# Shaping a minibinder against a Brassica cretica protein

The starting design is a 66-residue helical minibinder whose first helix lies against a helical face of its target, a pectinesterase inhibitor domain-containing protein from Brassica cretica. All structures and binding effects here are computed, not measured.

Target: MDKKASHGIELPLRDCIKLYTDGKDYLNQALKNVKSSNYRNASVHLSAALDAPTTCETGFKETIHKKSPVAKVNKALFQKILIPLAFSNMM

Starting design: MLTKKQILLILTLMFVFYPEMPDSEIKKYLKIIKKQFKNEKEIEKFFEKNLPPELVKFAKEILKEV

Predicted complex (target, then binder):
Amino acid sequence: MDKKASHGIELPLRDCIKLYTDGKDYLNQALKNVKSSNYRNASVHLSAALDAPTTCETGFKETIHKKSPVAKVNKALFQKILIPLAFSNMM
Amino acid sequence: MLTKKQILLILTLMFVFYPEMPDSEIKKYLKIIKKQFKNEKEIEKFFEKNLPPELVKFAKEILKEV
Repeated sequence: MDKKASHGIELPLRDCIKLYTDGKDYLNQALKNVKSSNYRNASVHLSAALDAPTTCETGFKETIHKKSPVAKVNKALFQKILIPLAFSNMM
Repeated sequence: MLTKKQILLILTLMFVFYPEMPDSEIKKYLKIIKKQFKNEKEIEKFFEKNLPPELVKFAKEILKEV
């Protein structure tokens, strides 16, 4: 498979872009929740945002049966979201 | 006046958004956080006690922007 194998990853990569867009929307909602002291809803939206990196990685595994080219980004994003989620759950 | 947990929640949320800076209202929260401590040494002690090392570096950097 050559560099033109971009046809093989185009669909899962486009799916990840949609997932990140939705995830960013959930993160913005969590920020609004924190501004209004609505920590329960902040936790709900932060939990929903975790779907972006996890579903993105699953889509690549199902399509090319390998780690995605964005696996480090997905792992970092997942770990980053867990921290504010933990704080919001303790409130 | 923000509580300890509120300060930490706001900073860790901003770390998720980084390098995108949130709106001007979030900058107001950063200024409030900065004012709640006597000086930069007290802020640094608070961060080092309560945040993972990589977030301590981020928190110091973001507070310099305000």

Binder Leu8, Leu9, Thr12, Leu13, Val16 and Phe17 cover a mostly nonpolar surface that includes target Leu27, Leu31, Val34, Ile83, Pro84 and Phe87. Around it, binder Glu20 and Glu25 form salt bridges with target Lys24 and Lys35. Each trial mutates the parent, the best binder so far.

## The first helix and its surroundings

Trial 1. What does Q6E+F17Q+L55K do?

Result: A large predicted loss. In the parent, Gln6 hydrogen-bonds to target Tyr39, Phe17 rests on target Leu27, Asn28 and Leu31, and Leu55 meets target Ile83. The variant has no reliable pose, perhaps because polar replacements cover nonpolar surface poorly.

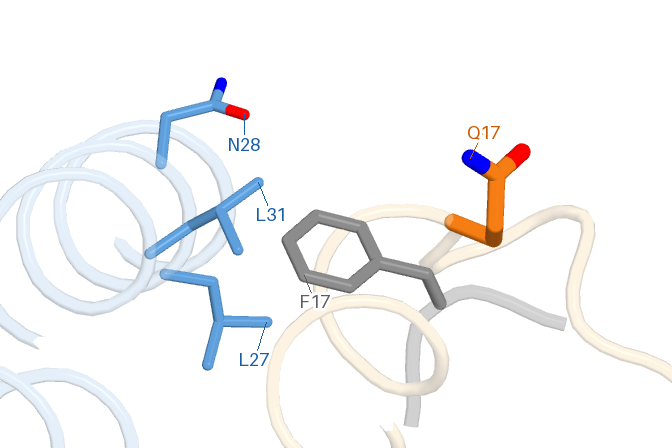
F17Q near target Leu27, Asn28 and Leu31, with the old side chain gray, the new orange and target residues blue. Only one of the repeated predictions is pictured each time, with dashes for its possible hydrogen bonds; the text goes by what most predictions agree on, which may be fewer bonds.

Trial 2. How does F15E+E20Y+I26F fare?

Result: The predicted effect is strongly negative, and the binder's placement is uncertain. Binder Phe15 lies against target Lys80 in the parent, while Ile26 grazes target Leu31. Tyrosine cannot reproduce binder Glu20's salt bridge, though any of these mutations could be responsible.

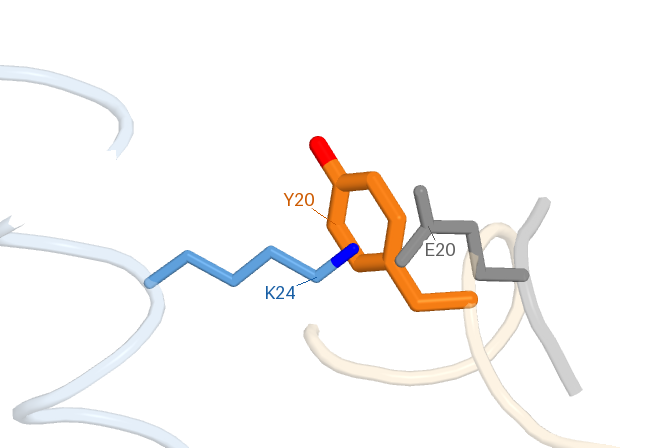
E20Y beside target Lys24, overlaid on the parent's pose.

Trial 3. What about K5A alone?

Result: A predicted loss, with no dependable pose. Binder Lys5 leans on target Met91 in the parent, and alanine probably cannot replace the nonpolar packing of lysine's long stem.

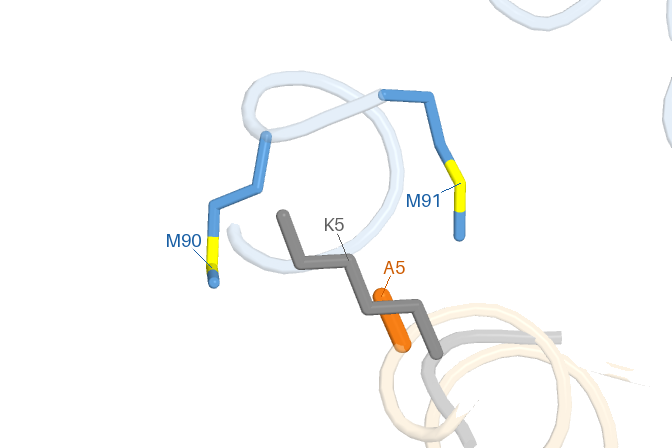
K5A near target Met90 and Met91.

Trial 4. What follows from T3S+E42D+L55K?

Result: The predicted loss is large, and the pose is unresolved. Of the binder residues replaced, only Leu55 steadily touches the target, at Ile83. A charge beside that nonpolar residue is a plausible cause, but L55K is not tested alone.

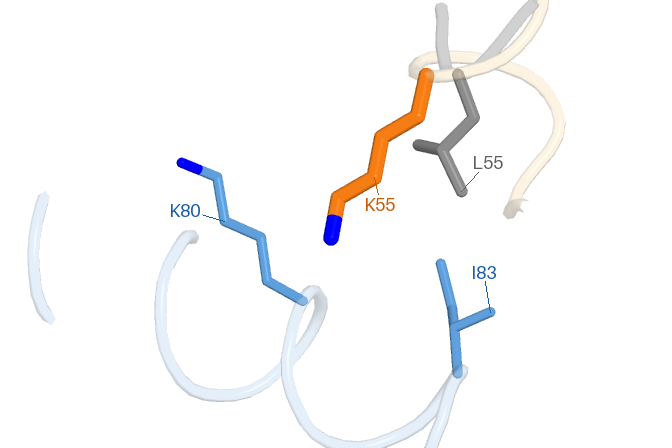
L55K near target Lys80 and Ile83, overlaid on the parent's pose.

Trial 5. How does K5Y+L13A+N50H compare?

Result: A steep predicted loss, without a trustworthy placement. The parent's Leu13 nestles among target Leu31, Val34 and Pro84, where alanine may leave a gap. Also replaced are binder Lys5, on target Met91, and binder Asn50, which skims target Phe87.

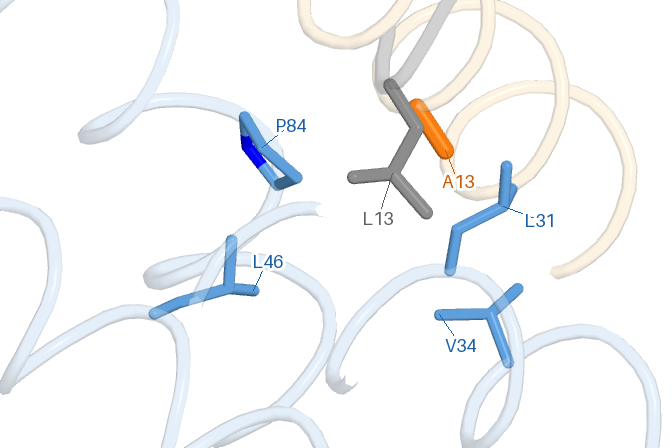
L13A among target Leu31, Val34, Leu46 and Pro84.

Trial 6. What happens with Q6F+I10L+E20F?

Result: The predicted effect is sharply negative, leaving no clear pose. Phenylalanine can supply neither binder Gln6's hydrogen bond to target Tyr39 nor binder Glu20's pairing with target Lys24. Binder Ile10 only brushes target Val34, so its replacement may matter less.

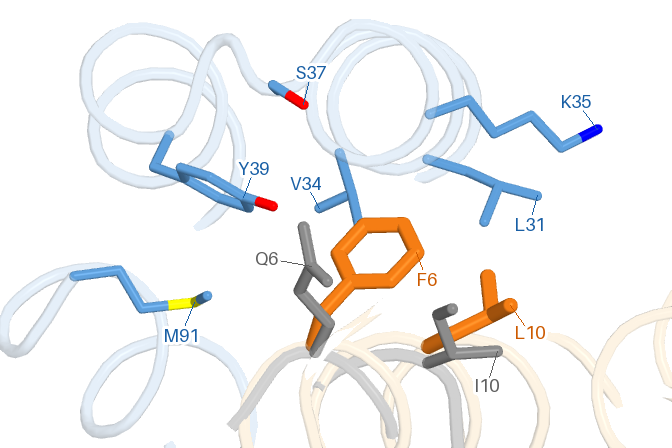
Q6F+I10L near target Val34, Tyr39 and Met91.

## Around target Pro84 and Phe87

Trial 7. What does T12R+L13Y+I26V bring?

Result: A large predicted loss, with placement in doubt. In the parent, Thr12 sits against target Ile83, Pro84 and Phe87, and neighbouring Leu13 shares Pro84. Bulkier replacements may crowd this patch, whereas binder Ile26 has little contact to lose.

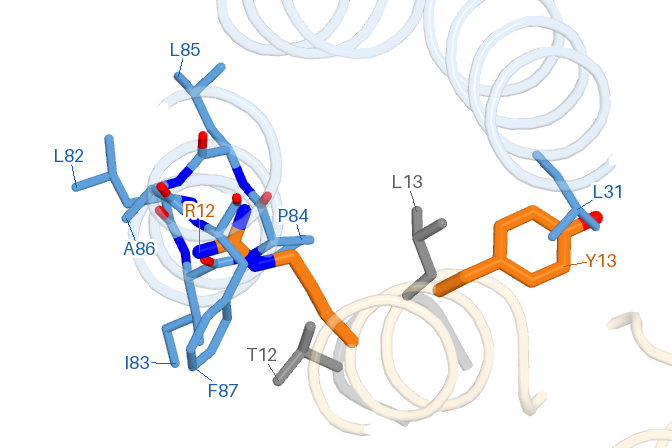
T12R+L13Y near target Leu31, Ile83, Pro84 and Phe87, overlaid on the parent's pose.

Trial 8. And L8G by itself?

Result: The predicted loss is large, and no firm pose emerges. Glycine removes the side chain that binder Leu8 lays against target Phe87, and its flexibility may also weaken the helix.

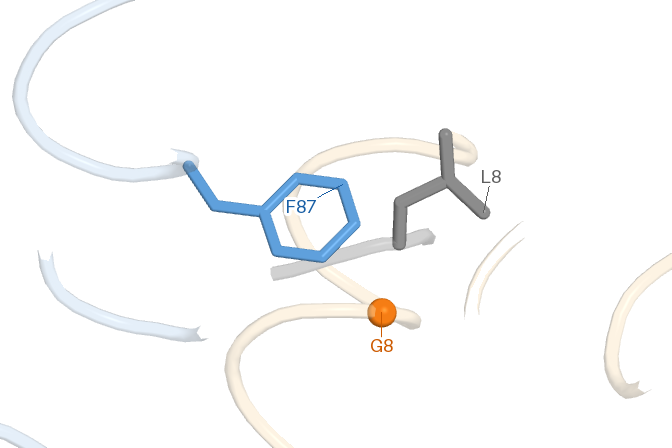
L8G beside target Phe87.

Trial 9. What is the effect of T12E?

Result: The predicted effect is strongly negative, with no credible pose. Binder Thr12 faces nonpolar target Ile83, Pro84 and Phe87, probably a poor setting for a longer, charged side chain.

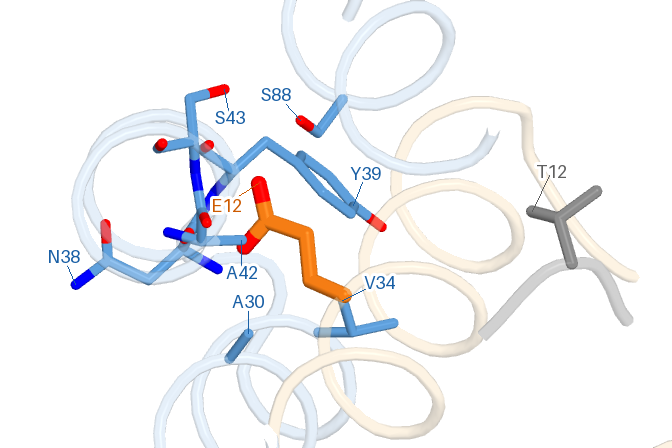
T12E overlaid on the parent's pose, with target residues including Val34, Tyr39 and Ser88.

Trial 10. Where does Q6F+Y29D+L55M lead?

Result: To a large predicted loss. It removes binder Gln6's hydrogen-bonding group, replaces binder Tyr29 against target Lys35, and alters binder Leu55 against target Ile83. Without a settled pose, the cause stays open.

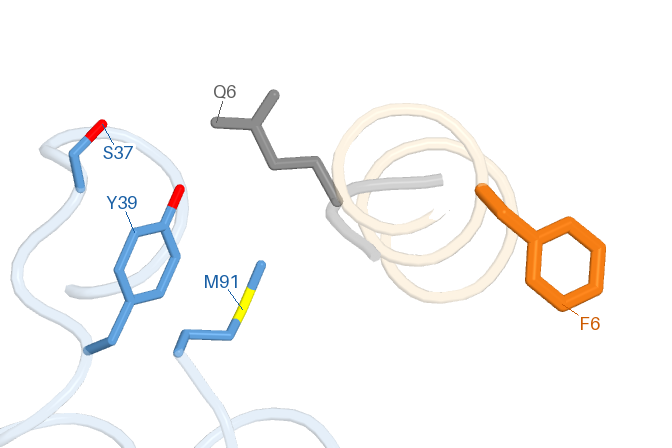
Q6F near target Ser37, Tyr39 and Met91, overlaid on the parent's pose.

Trial 11. How does T12V+V16F+Y29I perform?

Result: A heavy predicted loss, and an uncertain pose. Binder Val16 fits among target Leu27, Lys80, Ile81 and Pro84, where phenylalanine may be too big. The changes to binder Thr12 and Tyr29 could also contribute.

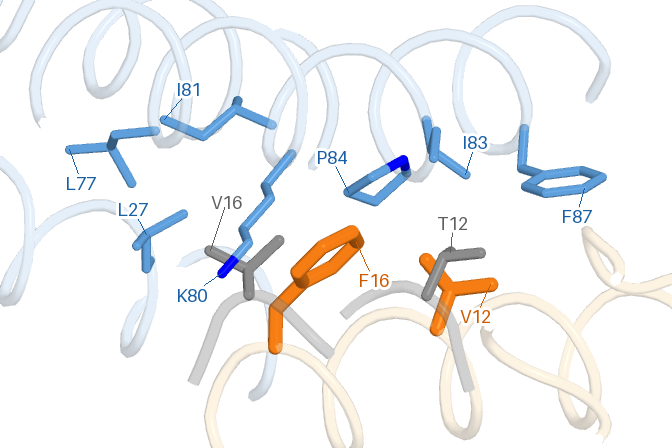
T12V+V16F near target Leu27, Lys80, Ile81, Pro84 and Phe87.

Trial 12. What is the effect of T12S?

Result: A large predicted gain, making this the new parent. Binder Ser12 keeps threonine's contacts with target Ile83, Pro84 and Phe87. Binder Leu51 now reaches target Phe87, and binder Pro52 reaches target Ile83. Shedding a methyl group may let the binder settle closer.

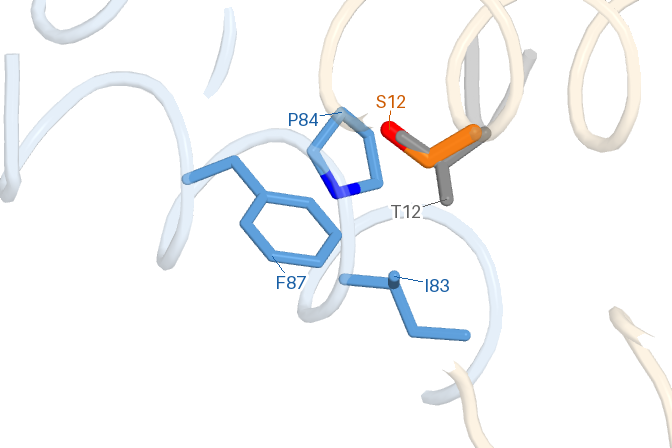
T12S against target Ile83, Pro84 and Phe87.

## Around target Leu27, Leu31 and Lys35

Trial 13. What does M21P+E25D+A59G do?

Result: The predicted effect is strongly positive, and these mutations join T12S in the parent. Binder Asp25 retains glutamate's salt bridge to target Lys35 and also lies against that lysine. Binder Met21 only grazes target Leu31 beforehand, and neither Pro21 nor Gly59 makes steady contact.

Elsewhere, binder Lys5, Met14 and Phe17 gain contacts with target Met90, Leu31 and Lys24, respectively, while binder Tyr29 and Pro52 lose their packing against target Lys35 and Ile83. A stiffer loop or shorter acid might adjust the fit, but no single mutation can be credited.

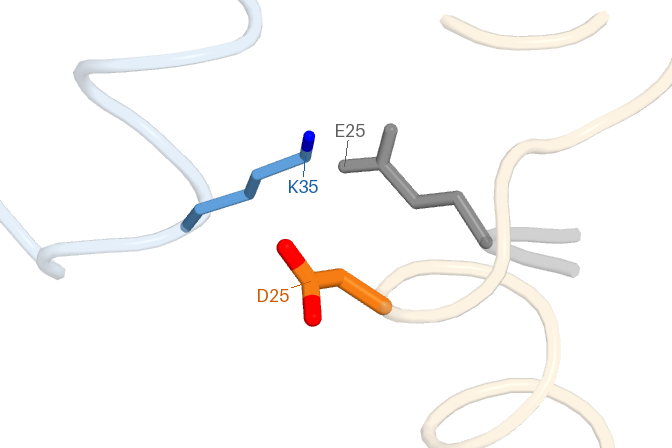
E25D beside target Lys35, with the old binder overlaid on the new pose.

Trial 14. How does Q6W+S12A+V16L fare?

Result: A large predicted loss. Binder Trp6 still touches target Tyr39 and Met91 but lacks glutamine's hydrogen bond. Binder Ala12 keeps serine's partners, while Leu16 loses valine's contact with target Pro84. Binder Lys5 also leaves target Met91, and binder Leu13 and Met14 leave target Leu31, suggesting that added bulk displaces the helix.

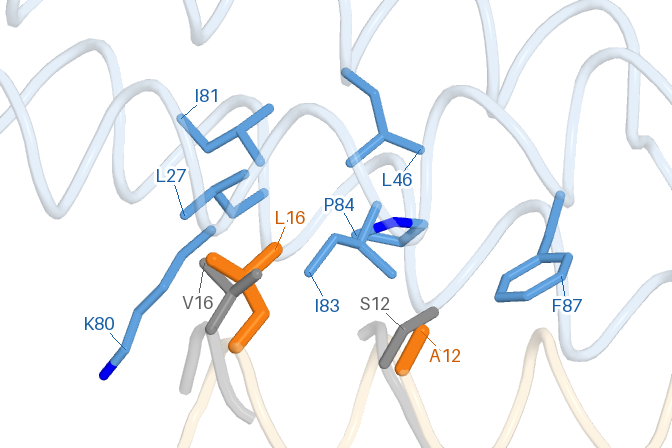
S12A+V16L near target Leu27, Lys80, Ile83, Pro84 and Phe87.

Trial 15. What comes of F15N+F17L+D23F?

Result: The predicted effect is strongly negative, with no reliable placement. The binder gives up Phe15's ring against target Lys80, Phe17's ring across target Lys24, Leu27, Asn28 and Leu31, and Asp23's salt bridge to target Lys35. Each could matter.

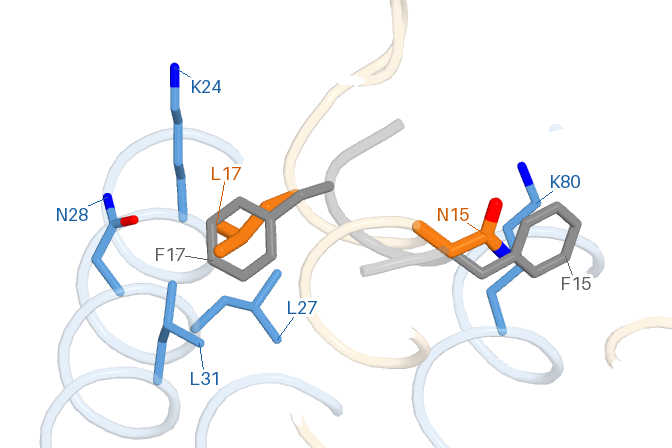
F15N+F17L near target Lys24, Leu27, Asn28, Leu31 and Lys80.

Trial 16. What about D23S+D25L+P52D?

Result: A large predicted loss, with the pose undetermined. Binder Asp23 and Asp25 both pair with target Lys35 in the parent, so removing their charges is a likely cause. Binder Pro52 hardly reaches target Ile83, though an acid there may also be unwelcome.

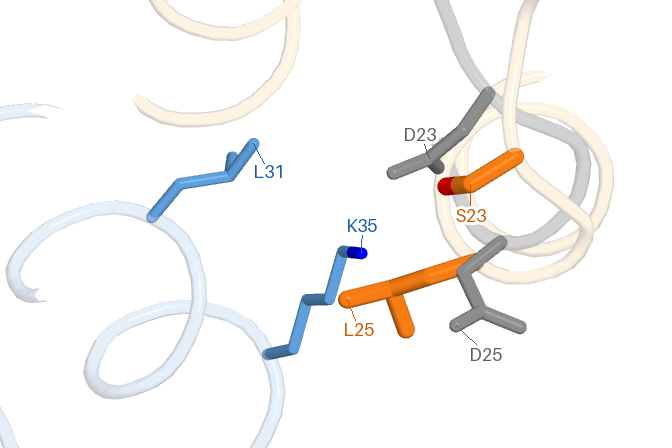
D23S+D25L near target Leu31 and Lys35, overlaid on the parent's pose.

## The whole interface

The best design comes from trial 13 and carries T12S+M21P+E25D+A59G, a large predicted gain over the start with a confidently modelled interface.

Final design: MLTKKQILLILSLMFVFYPEPPDSDIKKYLKIIKKQFKNEKEIEKFFEKNLPPELVKFGKEILKEV

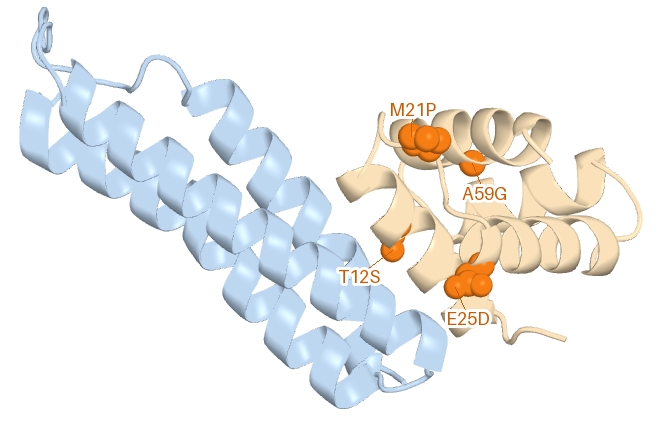
The final complex, with the target pale blue, the binder pale orange and side chains that differ from the start as orange spheres.

The predictions favor a closely fitted nonpolar helix face: binder Leu8, Leu9, Leu13 and Val16 over target Leu27, Leu31, Val34, Pro84 and Phe87, flanked by the binder's aromatic Phe15 and Phe17 and supported by Met14, Leu51 and Leu55. Single mutations give the clearest preferences: small, uncharged serine at binder position 12, leucine over glycine at 8, and lysine over alanine at 5.

At the rim, they favor polar partners: binder Gln6 for target Tyr39, binder Glu20 for target Lys24, and binder Asp23 and Asp25 for target Lys35, whose backbone also hydrogen-bonds to binder Tyr29. They disfavor glutamate at binder position 12. Combined mutations also argue, less conclusively, against extra bulk at 16, lysine at 55, and stripping the rim of its acids.